# Designing a minibinder against a Roseimicrobium RimJ/RimL family N-acetyltransferase

The surface the binder covers on this RimJ/RimL family protein N-acetyltransferase from Roseimicrobium takes in the N-terminal strand, a neighboring helical face and part of the C-terminal tail. The binder has 65 residues, arranged as three strands and a helix.

Target sequence: MLCAELRFCPFQEVHAEALLSWRYAPPYSMYSLQPEDQHAAIKELLRPDLHYVAVLNEDDDLIAFRCFGPDAQVPGGSYEGEALDLGGGLRPDLTGKGLGQHVIAAAMNYAMGRFSPTLFRTTVASFNQRAGKVCERLGYQVARSFVRPSDGMSFNIFLKKAQMVELVIPMKEA

Starting binder sequence: MIRVIVFRNGDTVLYTAITFDRDPETGEPVADFLSAELDTKDPRFDELLREAAERFERAIERYRR

All structures, and the effect of every mutation, come from computational prediction rather than measurement. Mutations are always in the binder, and each mutant is built on and compared with the template, the best design up to that point.

Mutant 1. With R8H, V30L and F56D, computed binding goes down. The changes lie in the first strand, third strand and helix, respectively. Neither the starting design nor this mutant docks reliably, so contacts cannot explain the loss.

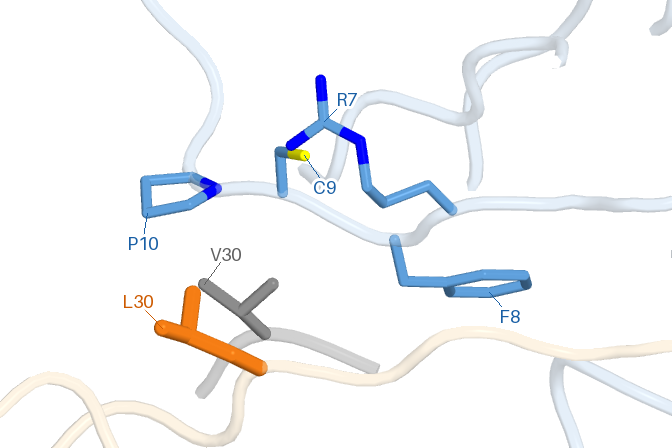
V30L is shown near target R7, F8, C9 and P10, with the old side chain gray, the new one orange and target residues blue. The close-ups each come from a single predicted structure, whose polar contacts are dashed; some don't hold up in repeat predictions, and the text doesn't count them.

Mutant 2. R8I, P29K and E37A decrease predicted affinity. They remove a charge each from the first and third strands and replace a rigid third-strand proline with lysine. The binder's placement remains uncertain.

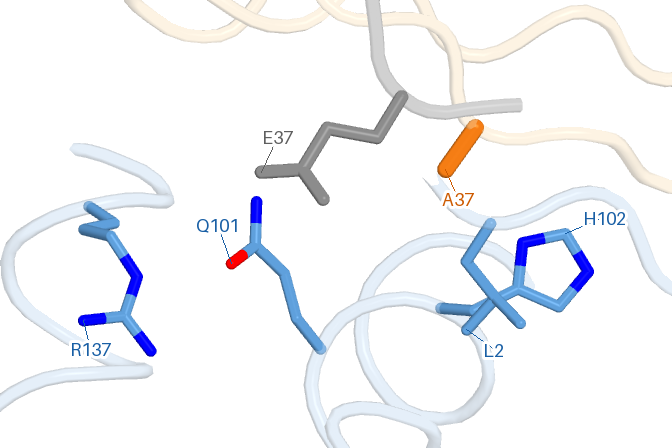
E37A is shown with target L2, Q101, H102 and R137.

Mutant 3. Combining I2P, A36V and E37P sends computed binding down. One proline enters the N-terminal loop and another the third strand, beside the new valine. Proline lacks the backbone NH used in strand pairing, a possible cost that cannot be checked without a dependable pose.

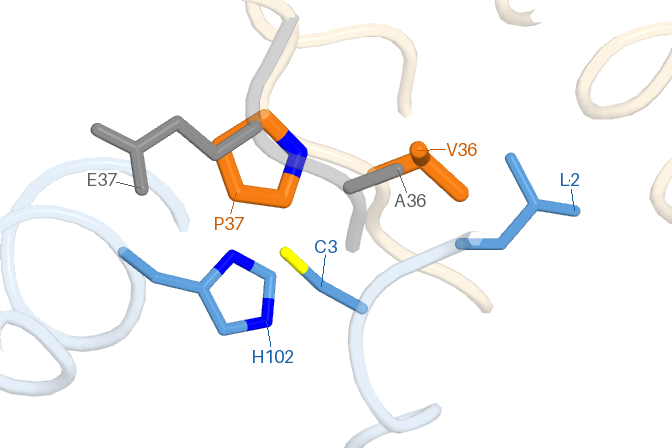
E37P and A36V appear with target L2, C3 and H102, the old binder laid onto the new pose.

Mutant 4. For A31K, L34M and R62Y, predicted affinity decreases. The third strand gains a long, charged side chain and a flexible methionine, while the helix trades arginine for an aromatic ring. No trustworthy interface emerges.

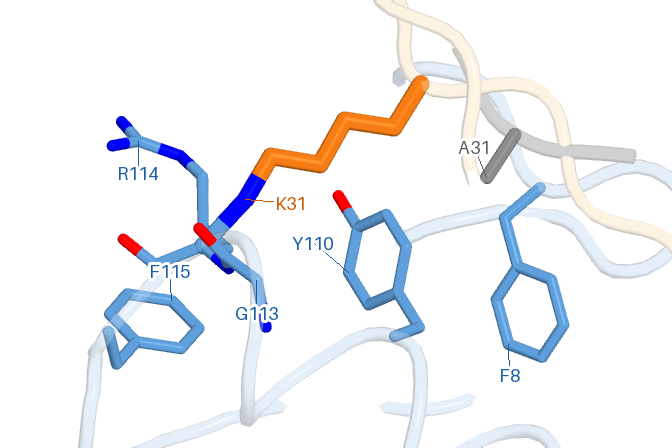
A31K is shown with target F8, Y110, R114 and F115.

Mutant 5. A36H, E37F and Y63L bring computed binding down. Two rings join the third strand and one leaves the helix, but the complex is too uncertain to suggest a cause.

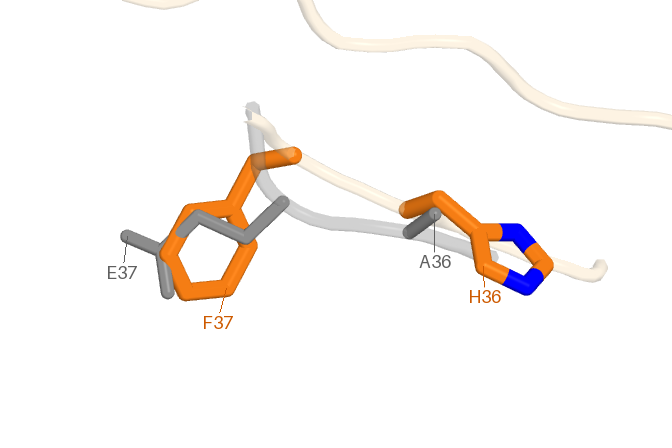
E37F and A36H appear with the old binder laid onto the new pose and no target residue near enough to draw.

Mutant 6. With E37S and E51S, predicted affinity probably decreases. Small, neutral serines replace glutamates in the third strand and helix, and the binder still has no settled position.

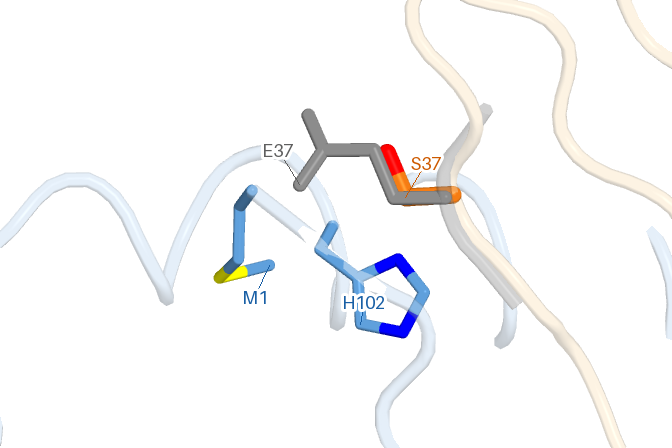
E37S appears with target M1 and H102, the old binder superposed on the new pose.

Mutant 7. A31G and E37L make computed binding go down. Both sit in the third strand, which glycine might loosen, although there are no reliable contacts to support that reading.

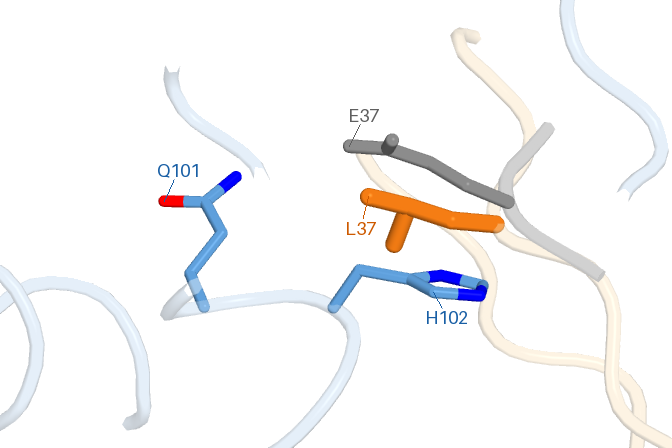
E37L appears with target Q101 and H102, the old binder superposed on the new pose.

Mutant 8. After F7I, Y15W and A31E, predicted affinity decreases. The first strand loses a ring, the second gains a larger one and the third acquires a negative charge. The docking is too doubtful to interpret.

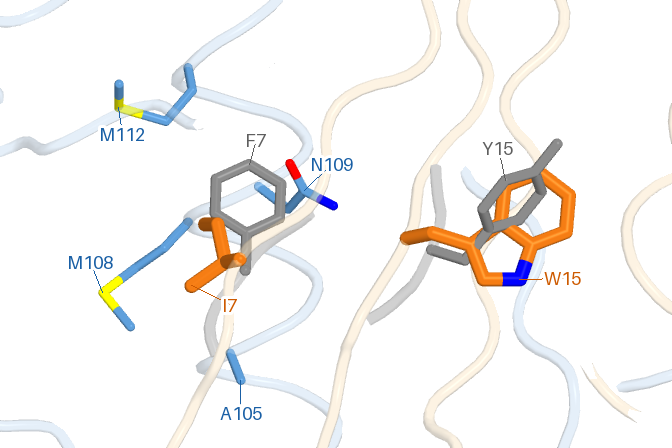
F7I and Y15W appear with target A105, M108, N109 and M112, the old binder laid onto the new pose.

Mutant 9. R8Q, L14Y and F33W take computed binding down. They remove a first-strand charge and enlarge side chains on the other two strands, without producing a well-defined complex. The starting design remains the template.

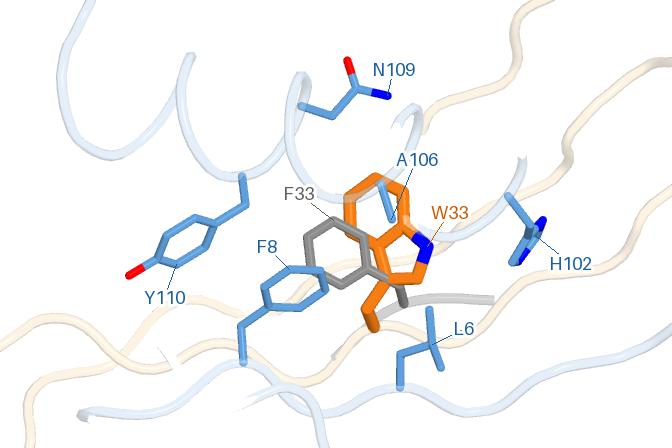
F33W is shown with target L6, F8, A106 and Y110.

Mutant 10. With N9D and F33V, predicted affinity increases greatly, and the binder takes a well-defined position. In its first strand, D9 forms a salt bridge with target R137, which neutral asparagine could not make. In its third strand, V33 pairs backbone to backbone with target L6 and rests against target F8 and A106. Valine favors strands and may fit where phenylalanine, or the tryptophan of mutant 9, is too bulky. Neither mutation is tested alone, and both pass into the new template.

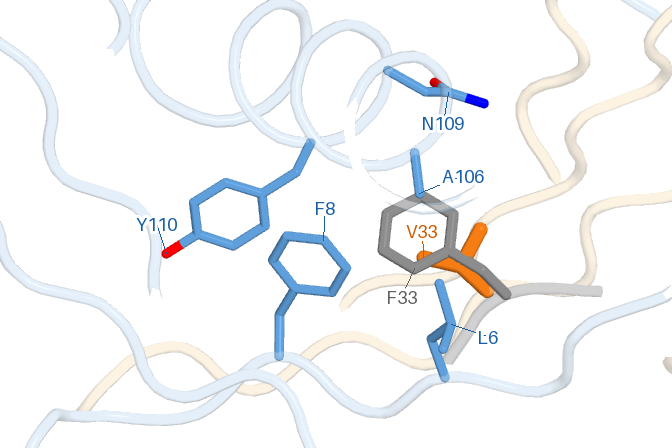
F33V is shown with target L6, F8, A106 and Y110.

Mutant 11. I5L, A31L and A53G send computed binding sharply down, and the reliable pose is lost. In the template, first-strand I5 lies against target N109, M112 and M164, while helix residue A53 only grazes target I169. Binder A31 hydrogen bonds to the backbone of target F8 and sits against target Y110. Leucine may crowd this strand pairing, but altered branching at position 5 or a helix-loosening glycine could also be responsible. None is kept.

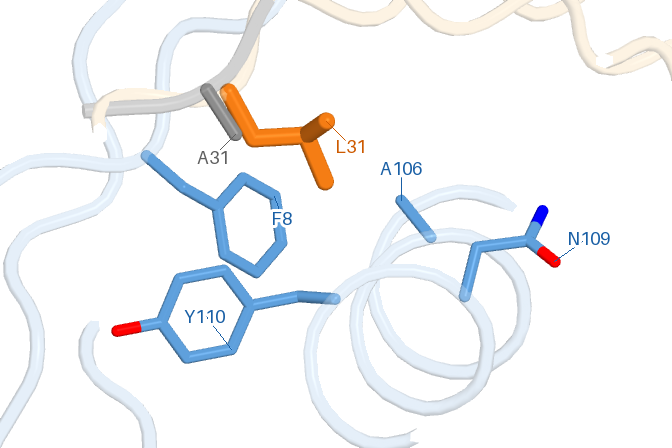
A31L is shown with target F8, A106, N109 and Y110.

Mutant 12. I5M, Y15F and Y63R produce a large increase in predicted affinity. In the helix, R63 keeps the contact that tyrosine has with target R7 and adds a salt bridge to target D60, which may outweigh having two positive charges close together. Flexible M5 still meets target N109 and M112, and reaches M108 in place of M164. Second-strand Y15 only brushes target I169, and F15 has no consistent partner. Elsewhere, binder R3 and V30 gain contacts with target E166 and C9, respectively, while binder V4 loses target L167. All three mutations are carried forward, their separate contributions unknown.

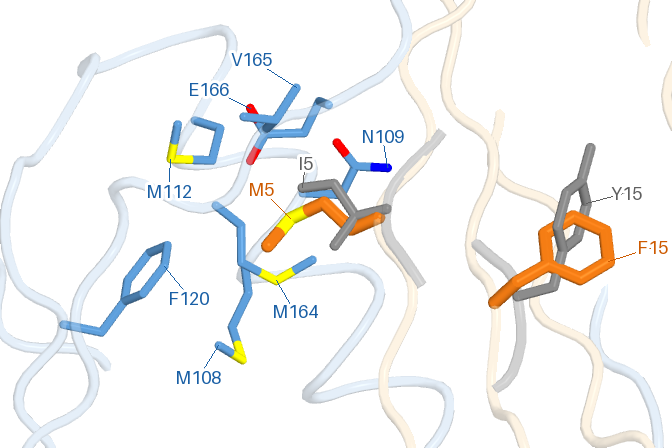
I5M and Y15F are shown with target M108, N109, M112 and M164.

Mutant 13. With F7L and R63Y, computed binding goes down steeply. First-strand F7 spans target A105, M108, L138 and K160, whereas the smaller leucine reaches only L138. Restoring tyrosine at position 63 removes the salt bridge to target D60. Binder M5, F20 and L34 also lose contact with target M112, R114 and C3, respectively, suggesting a wider loosening. Either mutation could contribute, and the template stands.

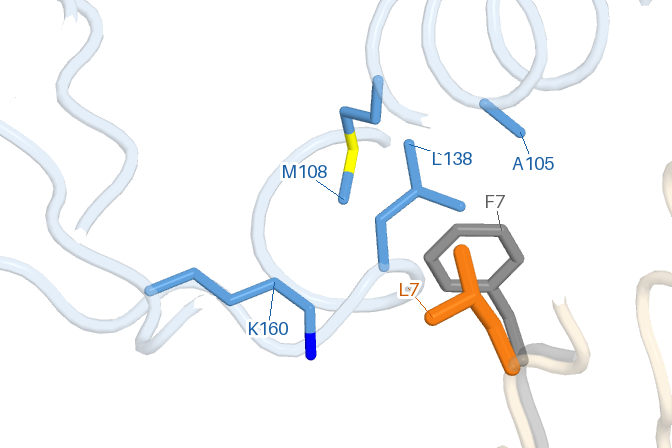
F7L is shown with target A105, M108, L138 and K160.

Mutant 14. D32T and I60V make computed binding go up. Third-strand position 32 exchanges a salt bridge with target R7 for a hydrogen bond to the same residue. In the helix, the shorter V60 gives up contact with target M171, while A59 replaces R55 in packing against target E5. These contacts do not readily explain the gain, though threonine's preference for strands may steady the pairing edge. Both mutations join the template.

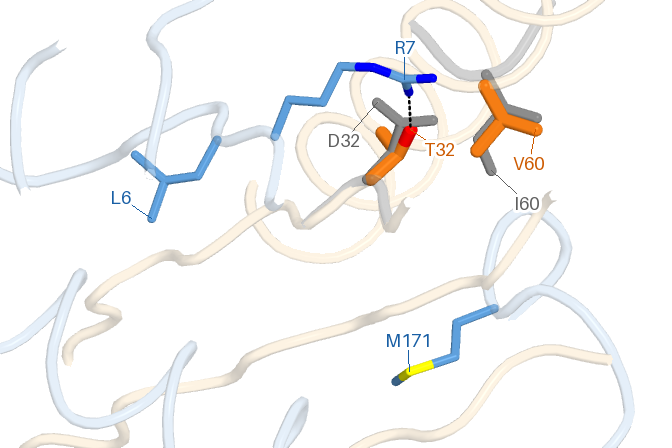
D32T and I60V are shown with target L6, R7 and M171.

Mutant 15. For I18L and S35K, predicted affinity decreases sharply, and the binder no longer docks reliably. In the template, second-strand I18 lies against target N109 and Y110. Third-strand S35 pairs with the backbone of target A4 and hydrogen bonds to target H102. Lysine may be too long for that spot, and leucine may suit the strand less than isoleucine does, but the effects cannot be separated. Both are discarded.

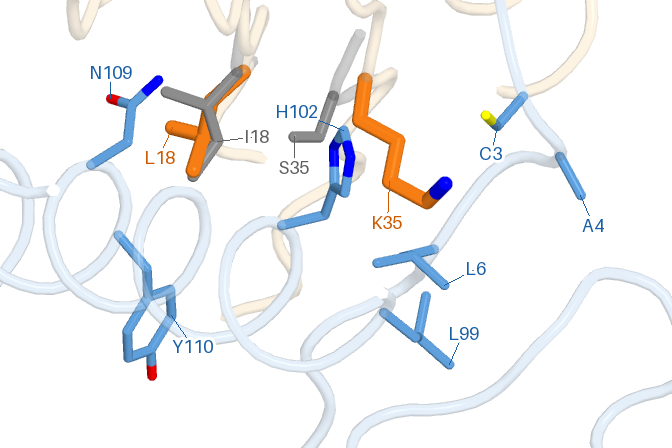
S35K and I18L are shown with target A4, H102, N109 and Y110.

Mutant 16. F7M and R55Q bring computed binding down. Binder M7 keeps target A105 and L138 but loses M108 and K160. In the helix, R55 touches target C3 and forms salt bridges with target E5 and E58, whereas glutamine offers only a hydrogen bond to E5. Reduced packing and lost charge pairing are both plausible causes, and the template is unchanged.

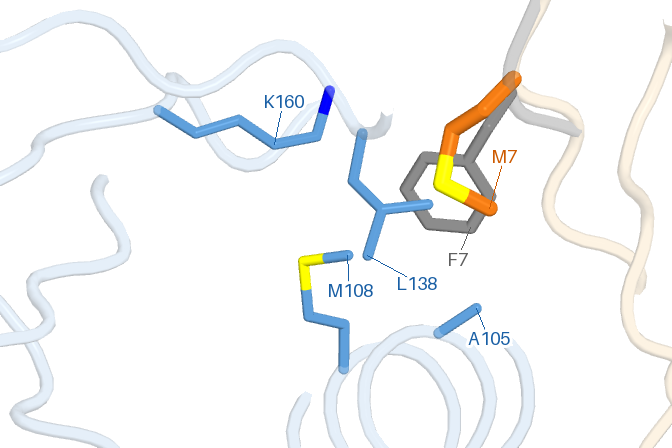
F7M is shown with target A105, M108, L138 and K160.

The best design overall is mutant 14, which carries I5M, N9D, Y15F, D32T, F33V, I60V and Y63R. Its predicted affinity is far above that of the starting design, and its interface is modelled with confidence.

Final binder sequence: MIRVMVFRDGDTVLFTAITFDRDPETGEPVATVLSAELDTKDPRFDELLREAAERFERAVERRRR

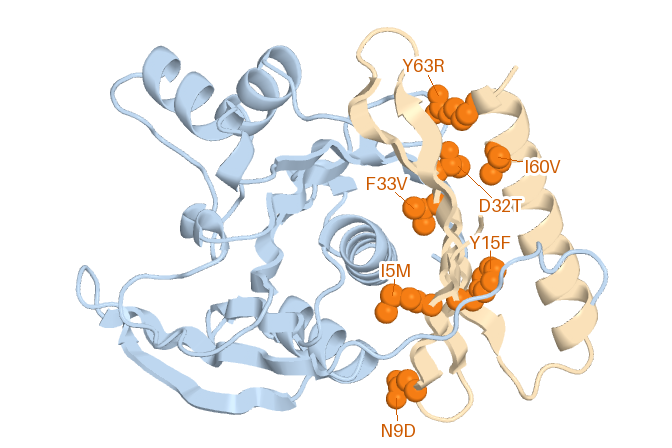
The final complex has the target in pale blue, the binder in pale orange and side chains that differ from the start as orange spheres.

The predictions favor a binder that pairs with the target's N-terminal strand, here through backbone hydrogen bonds from binder A31, V33, S35 and E37 to target F8, L6, A4 and L2, respectively. Compact side chains appear to suit the middle of this edge: alanine at 31, strand-forming threonine and valine at 32 and 33, and serine at 35 to reach target H102.

Over the target's helical face, the favored design places hydrophobic groups: methionine at 5, an aromatic ring at 7, isoleucine at 18 and phenylalanine at 20. Complementary charges surround them, with binder D9 meeting target R137, and binder R3, R55, R62 and R63 meeting target E166, E5, E58 and D60 between them.

Because every mutant combines changes, the preferences at single positions are inferences. With that limit, the predictions argue against bulky residues at binder positions 31, 33 and 35, against replacing the ring at 7 with an aliphatic side chain, and against removing the positive charges at 55 and 63.